The target is a uracil-DNA glycosylase-like domain-containing protein from Spirochaetia.

Target sequence: MLKGFAPIHTANSSVLILGTGPSVVSSLKQQYYGHERNAFWPIMASILAGPIENYEQKWDLLLANDIALWDVLAQFERKGSADSAYTEVIANDLRQFIDEHTQLRIILFNGKKAADLYRRLIGYYPVTVQFETLPSTSPAYTLDIGQKLKLWREAIIHPIQSLQKES

Starting minibinder: HIITFLDIFFTPEQVAFATEEQKKELLRLFDILMDLVEKNVGKEPVSDKDEQAAYDTTDAQEALMNEVDDEFDEAEARRRGIRR

Predicted complex (target, then binder):
Amino acid sequence: MLKGFAPIHTANSSVLILGTGPSVVSSLKQQYYGHERNAFWPIMASILAGPIENYEQKWDLLLANDIALWDVLAQFERKGSADSAYTEVIANDLRQFIDEHTQLRIILFNGKKAADLYRRLIGYYPVTVQFETLPSTSPAYTLDIGQKLKLWREAIIHPIQSLQKES
Amino acid sequence: HIITFLDIFFTPEQVAFATEEQKKELLRLFDILMDLVEKNVGKEPVSDKDEQAAYDTTDAQEALMNEVDDEFDEAEARRRGIRR
């Protein structure tokens, strides 16, 4: 059984970032985006201007900026025999999370697969929350890192600035 | 919910498009990853060999998934272009 993590969040979370579900590398390290070549944490450090030398700093960086982090899938498990194996999945209760986080403005999908799973398994799109799909931070995605950073920055910074009332 | 591993990451149309070799390899890589989870999660420290295997197998699985996605999208673009 591959189990995902509890969400990183505060009561005031304005942004929620969603991946597909637990990865094996992340599960072995017990950290979100634990694959050393995954661009997620370097991108967050650049946007939010803070240290990411250890997992506690990574977690604090998100909390300090009211950014929540979770996944669409809570767990999945290989079932059956080798000849007839299948996968059992459980989705996180994202409807409840959204309804409980009244300051939430935007949900950002880390990659198209996360967005597709959310549509299929959750399918909840309240008008109070914007939904956007961003290029995956996985090292398997070859989009230029500068372009990934640009798209991630624009999606995160605009909602945060709106809440702070620039006027 | 009970779904196949392939149905987690692909639409029914993409599953139908992928070759049998691609689907078989994706399932093989998933089995390796699940074996690594069952051996190592909750059991520290993880050996360097198993950690490297988790990286390599994850990278191979994601690369193959991207290959299927790219080939499917290219085929769909050609189909739509012919329609014009």

All structures and binding effects here are computed, not measured.

## Variant 1: near the N-terminus

First comes Thr4→Arg + Phe5→Arg, where the binder's opening loop meets helix 1. Both original residues only graze target Thr87. Predicted binding is diminished, so the start remains the running best.

Both arginines lie against target Tyr86, and Arg5 makes several hydrogen bonds to the target's backbone. However, binder Ile8 loses its backbone hydrogen bond to target Arg120, and binder Phe9 loses its packing. The new contacts may come at the price of unseating helix 1.

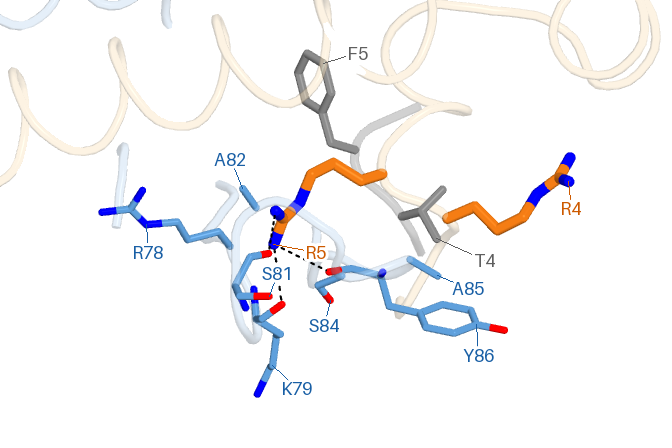
Thr4→Arg + Phe5→Arg near target Arg78, Ser84 and Tyr86, with old side chains gray, new ones orange and target residues blue. Throughout, dashed lines are the polar contacts of just the one model drawn; the text counts only contacts that most of the models share.

## Variant 2: helices 1 and 4

In Asp7→Glu + Ala54→Leu, the old aspartate has a backbone hydrogen bond to target Arg120, and the alanine skims target Val24, Val25 and Leu28. Benchmarked against the running best, this variant ranks lower for predicted binding and is dropped.

Glu7 keeps the bond and Leu54 rests on target Val24, but binder Tyr55 stops packing against target Lys29. The bulkier leucine may disturb its neighbor, though Glu7 could also contribute.

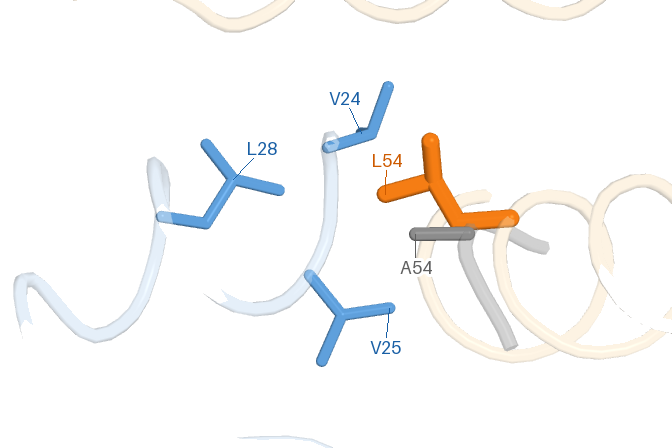
Ala54→Leu beside target Val24, Val25 and Leu28.

## Variant 3: two hydrophobic positions

Next is Phe9→Met + Val37→His. In helix 1, Phe9 lies against target Thr20 and Lys113, while Val37 in helix 3 meets target Leu2 and Val24. For predicted binding, the pair is beneficial, and it becomes the running best.

Met9 retains the backbone hydrogen bond to target Lys113. His37 preserves valine's contacts and adds a hydrogen bond to target Ser27. A polar ring may suit the edge of that greasy patch, and flexible methionine may let helix 1 settle, but neither is tested alone.

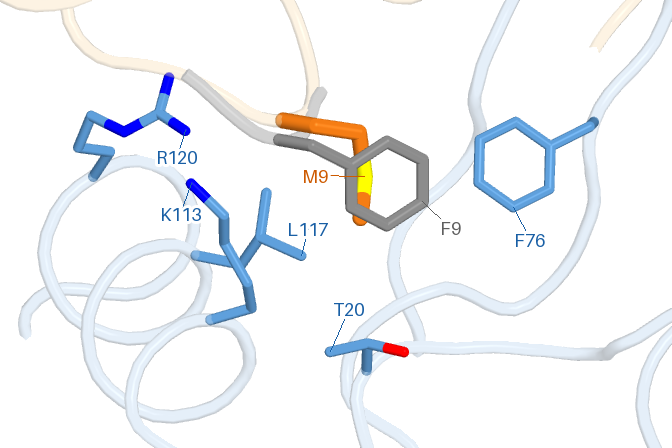
Phe9→Met among target Thr20, Phe76, Lys113 and Leu117.

## Variant 4: a loop and helix 3

Binder Thr11 brushes target Asp116 and Arg120, and binder Phe30 leans on target Thr87. If the binder undergoes Thr11→Tyr + Phe30→His, the complex is expected to form about as readily, so the running best stands.

Tyr11 packs against both residues that threonine brushed, while the smaller His30 nearly loses target Thr87. Gain and loss plausibly cancel.

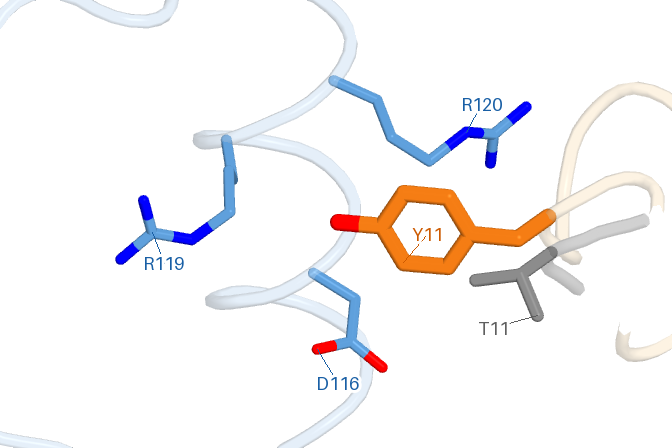
Thr11→Tyr with target Asp116, Arg119 and Arg120.

## Variant 5: positions 2 and 37

Here Ile2→Lys + His37→Phe is examined. Ile2 sits on target Tyr86, and His37 contacts target Leu2 and Val24 while hydrogen-bonding to target Ser27. Modelled binding is essentially unaffected, and the pair is set aside.

Lys2 still meets the tyrosine. Phe37 gives up the hydrogen bond but extends its packing to target Met1 and Ser27, which may be an even trade.

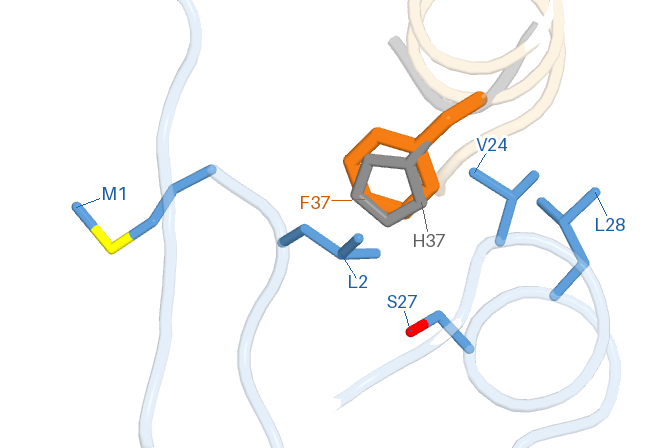
His37→Phe near target Met1, Leu2, Val24 and Ser27.

## Variant 6: amides to charges

Gln14→Arg + Asn40→Asp replaces a helix 2 glutamine that just reaches target Lys113 and a helix 3 asparagine lying on target Leu28. Against the running best, this variant ranks far lower for predicted binding and is discarded.

Arg14 finds no stable partner, and Asp40 stays on the leucine. Placing a positive charge near a lysine may be costly, as may shielding a carboxylate from water, but the contacts do not clearly explain so large a drop.

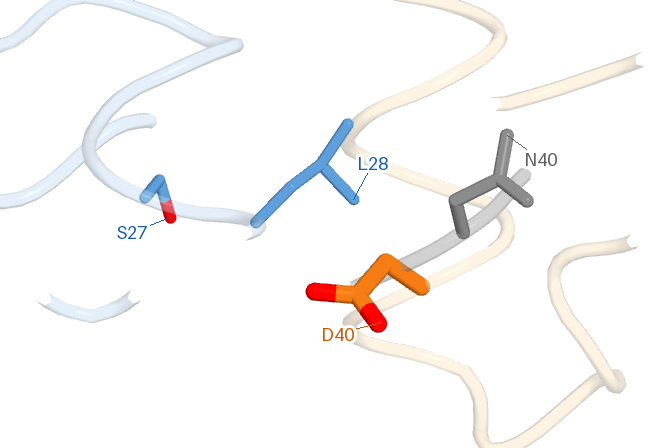
Asn40→Asp beside target Ser27 and Leu28.

## Variant 7: along helix 4

With Ala54→Trp + Glu62→Thr, the binder replaces an alanine grazing target Val24 and Val25 and a glutamate hydrogen-bonded to target Ser138. For computed binding, the pair is very harmful and is not kept.

Trp54 covers target Val24 and Leu28, while the short Thr62 touches target Ala140 and lacks the serine bond. Crowding by tryptophan, the missing bond or both could be responsible.

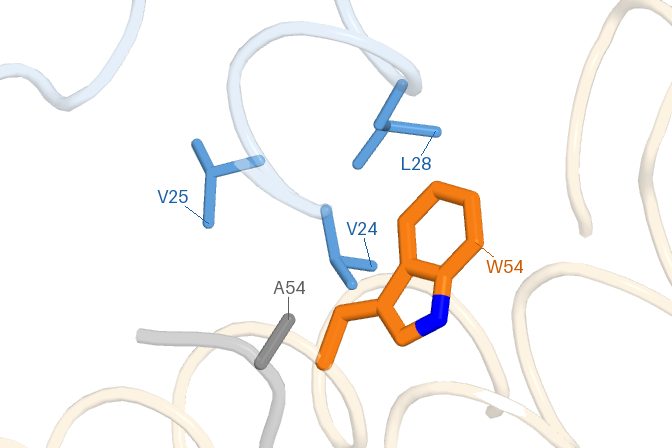
Ala54→Trp with target Val24, Val25 and Leu28.

## Variant 8: positions 5 and 73

Binder Phe5 now rests on target Phe76, and binder Asp73 forms a salt bridge with target Lys112. With Phe5→Thr + Asp73→Tyr, the complex is predicted to form much less readily, so neither is adopted.

Thr5 hydrogen-bonds to target Ala85 and Thr87, and Tyr73 to target Lys112. These bonds probably cannot repay the lost aromatic contact and charge pair, especially as binder Ile8 and Met9 also lose their backbone bonds to the target.

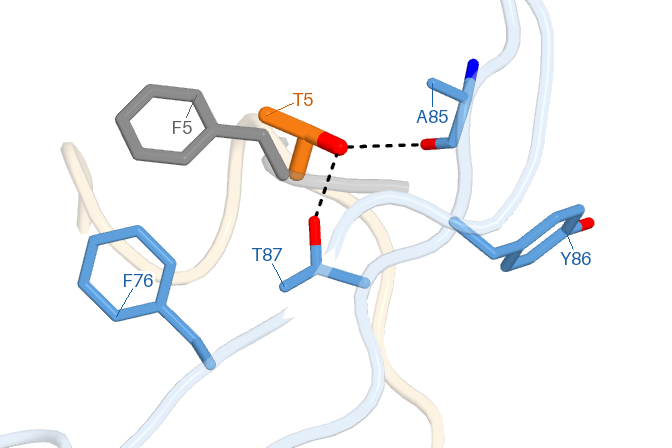
Phe5→Thr near target Phe76, Ala85 and Thr87.

## Variant 9: helices 1 and 2

Now consider Ile8→Val + Gln14→Glu. Ile8 nestles among target Phe76, Thr87 and Val89, while Gln14 hardly reaches target Lys113. Predicted binding is about unchanged, and the running best stays.

Val8 keeps its backbone bond but loses the threonine contact. Glu14 forms salt bridges with target Lys112 and Lys113, yet also approaches target Asp116. Repulsion there and thinner packing may offset the bridges.

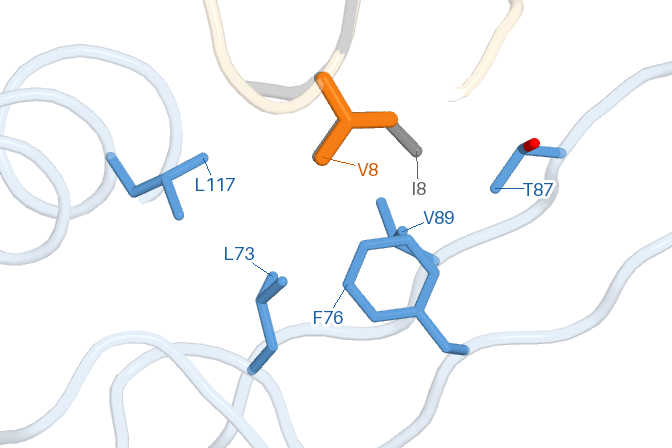
Ile8→Val among target Phe76, Thr87 and Val89.

## Variant 10: positions 10 and 38

Phe10→Tyr + Glu38→Val alters a loop residue lying on target Lys113 and a helix 3 acid paired with target Arg78. Compared with the running best, the variant ranks about equally for predicted binding and is not carried forward.

Both new residues make only glancing contact. The Glu38 bridge seems dispensable, perhaps because binder Asp31 and Asp35 engage the same arginine.

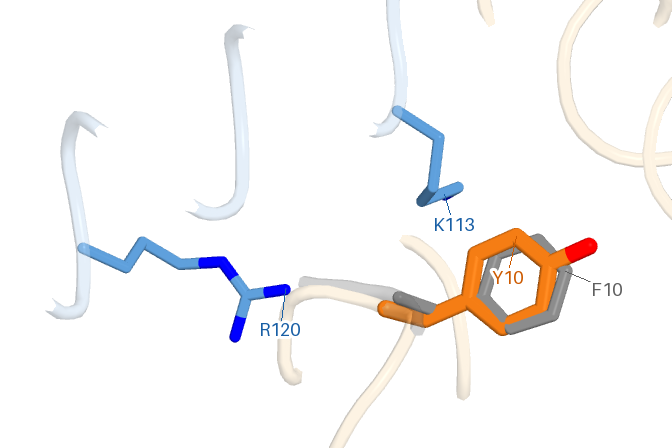
Phe10→Tyr beside target Lys113 and Arg120.

## Variant 11: positions 10 and 35

Phe10→Trp + Asp35→Asn again replaces the ring on target Lys113, along with a different acid paired with target Arg78. For modelled binding, this is strongly harmful, and the pair is dropped.

Asn35 offers the arginine a neutral hydrogen bond, and Trp10 merely brushes target Arg120. Binder Ile8 and Met9 lose their backbone bonds to the target. The large indole may displace helix 1, or the charge at position 35 may matter more than that at 38.

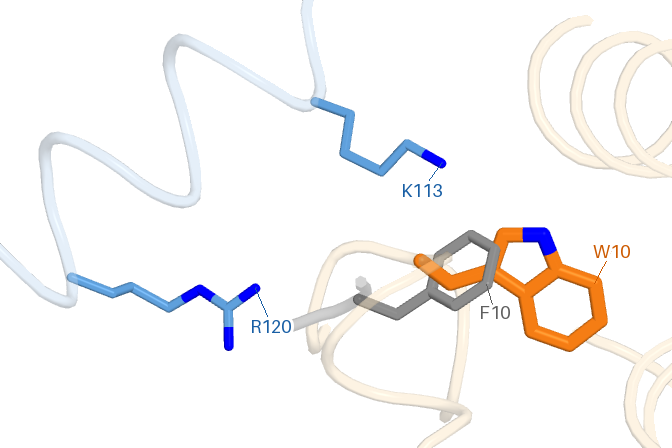
Phe10→Trp beside target Lys113 and Arg120.

## Variant 12: the opening loop

Binder Ile2 touches target Tyr86, and binder Ile3 pairs backbone to backbone with target Thr87. If the binder undergoes Ile2→Lys + Ile3→Pro, the complex is expected to form more readily. This becomes the running best.

Both contacts survive, and distant binder Asp70 gains a salt bridge to target Lys112. Proline restricts the backbone and may hold the loop in its bound shape. Lys2 also appears in the neutral variant 5, which hints at a role for proline without isolating it.

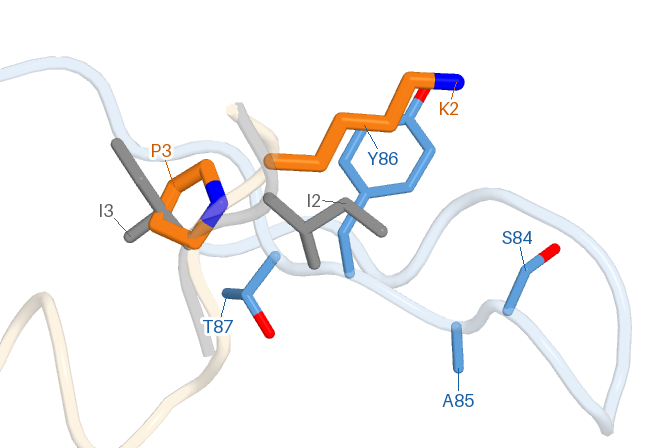
Ile2→Lys + Ile3→Pro alongside target Ala85, Tyr86 and Thr87.

## Variant 13: positions 58 and 69

Here the substitutions are Thr58→Trp + Asp69→Arg, both in helix 4. Thr58 skims target Val25, while Asp69 touches target Lys112 and forms a salt bridge with target Lys113. Predicted binding is greatly diminished, so the running best holds.

Trp58 spreads over target Ser23, Val25, His35 and Pro139. Arg69, however, puts a positive charge beside target Lys113, which also loses its bond to binder Met9. The charge reversal probably outweighs any packing gain, though the tryptophan could itself be disruptive.

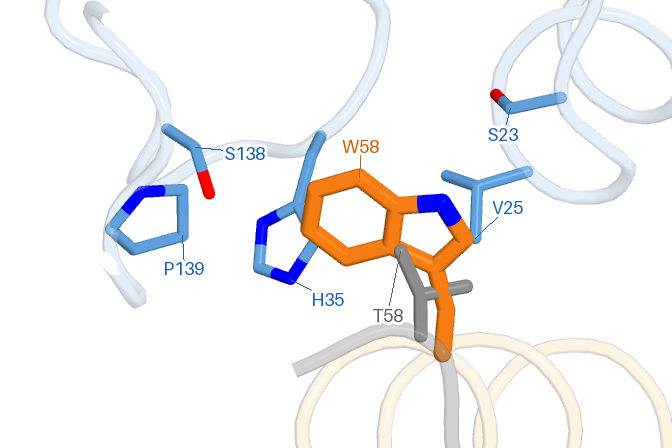
Thr58→Trp among target Ser23, Val25, His35 and Pro139.

## Variant 14: helix 4 and the tail

In Asp59→Ile + Arg83→Pro, the outgoing aspartate hydrogen-bonds to target His35 and pairs with target Arg37, while the tail arginine has no lasting target contact. Benchmarked against the running best, the variant ranks about level for computed binding and is left aside.

Ile59 instead packs against target Pro139 and Ala140, so hydrophobic contact may compensate for the polar bonds. Pro83 remains uninvolved.

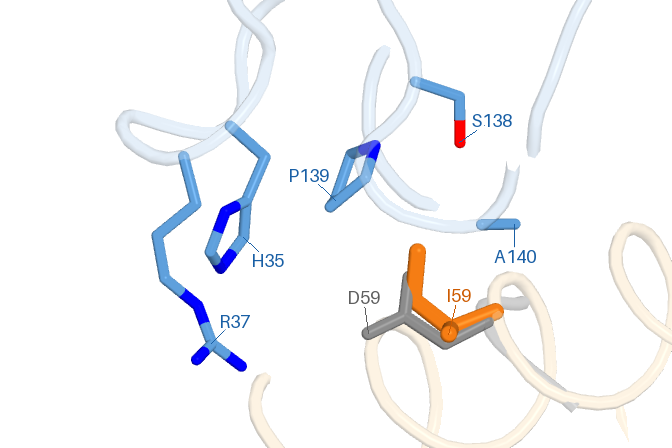
Asp59→Ile near target His35, Arg37, Pro139 and Ala140.

## Variant 15: helices 2 and 4

Gln14→Tyr + Ala54→Val changes two lightly engaged residues, the first near target Lys113 and the second near target Val24, Val25 and Leu28. For predicted binding, the pair is inconsequential and is not retained.

Tyr14 hydrogen-bonds to target Lys112, and Val54 fits against both target valines. Meanwhile, binder Met9 loses its packing with target Lys113 and Leu117, which may cancel those gains.

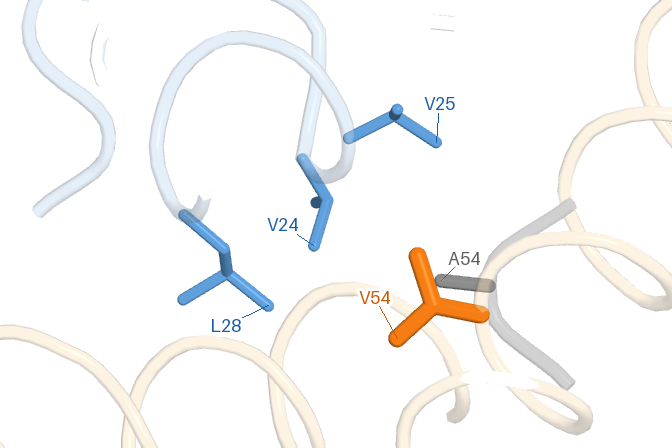
Ala54→Val with target Val24, Val25 and Leu28.

## What the predictions favor

The overall best is variant 12, carrying Ile2→Lys + Ile3→Pro + Phe9→Met + Val37→His. Its predicted binding is far better than the start's, and its interface is modelled with confidence.

Final sequence: HKPTFLDIMFTPEQVAFATEEQKKELLRLFDILMDLHEKNVGKEPVSDKDEQAAYDTTDAQEALMNEVDDEFDEAEARRRGIRR

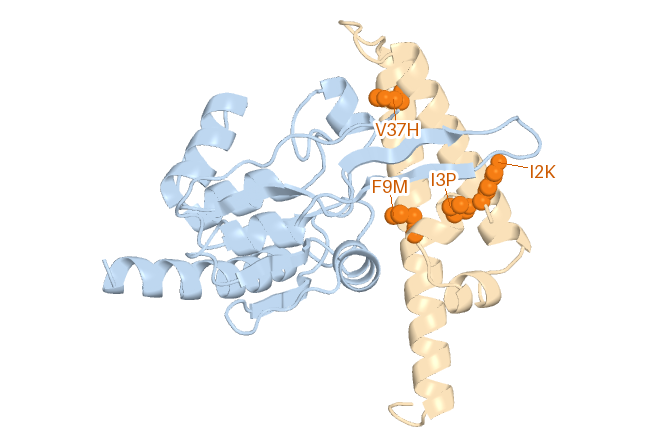
The final complex, with the target pale blue, the binder pale orange and side chains that differ from the start as orange spheres.

The predictions favor acids facing the target's basic residues. Binder Asp31, Asp35 and Glu38 surround target Arg78, and binder Asp69, Asp70 and Asp73 meet target Lys112 and Lys113. Not every bridge is essential, as binder positions 38 and 59 tolerate hydrophobic replacements.

They also favor a well-seated N-terminus, with binder Pro3 paired to the backbone of target Thr87, and hydrophobic binder Phe5, Ile8 and Met9 across target Phe76, Val89 and Leu117. Binder position 37 accepts histidine or phenylalanine against target Leu2 and Val24, while binder Tyr55 and Glu62 supply hydrogen bonds to target Lys29 and Ser138, respectively.

Because substitutions come in pairs, the cautions are inferences. In the binder, avoid a positive charge at 69, neutralizing 35 or 73, combining Arg14 with Asp40, and anything larger than valine at 54. Be wary of extra contacts that cost binder residues 8 and 9 their backbone bonds to target Arg120 and Lys113, since every variant losing either is predicted to bind worse.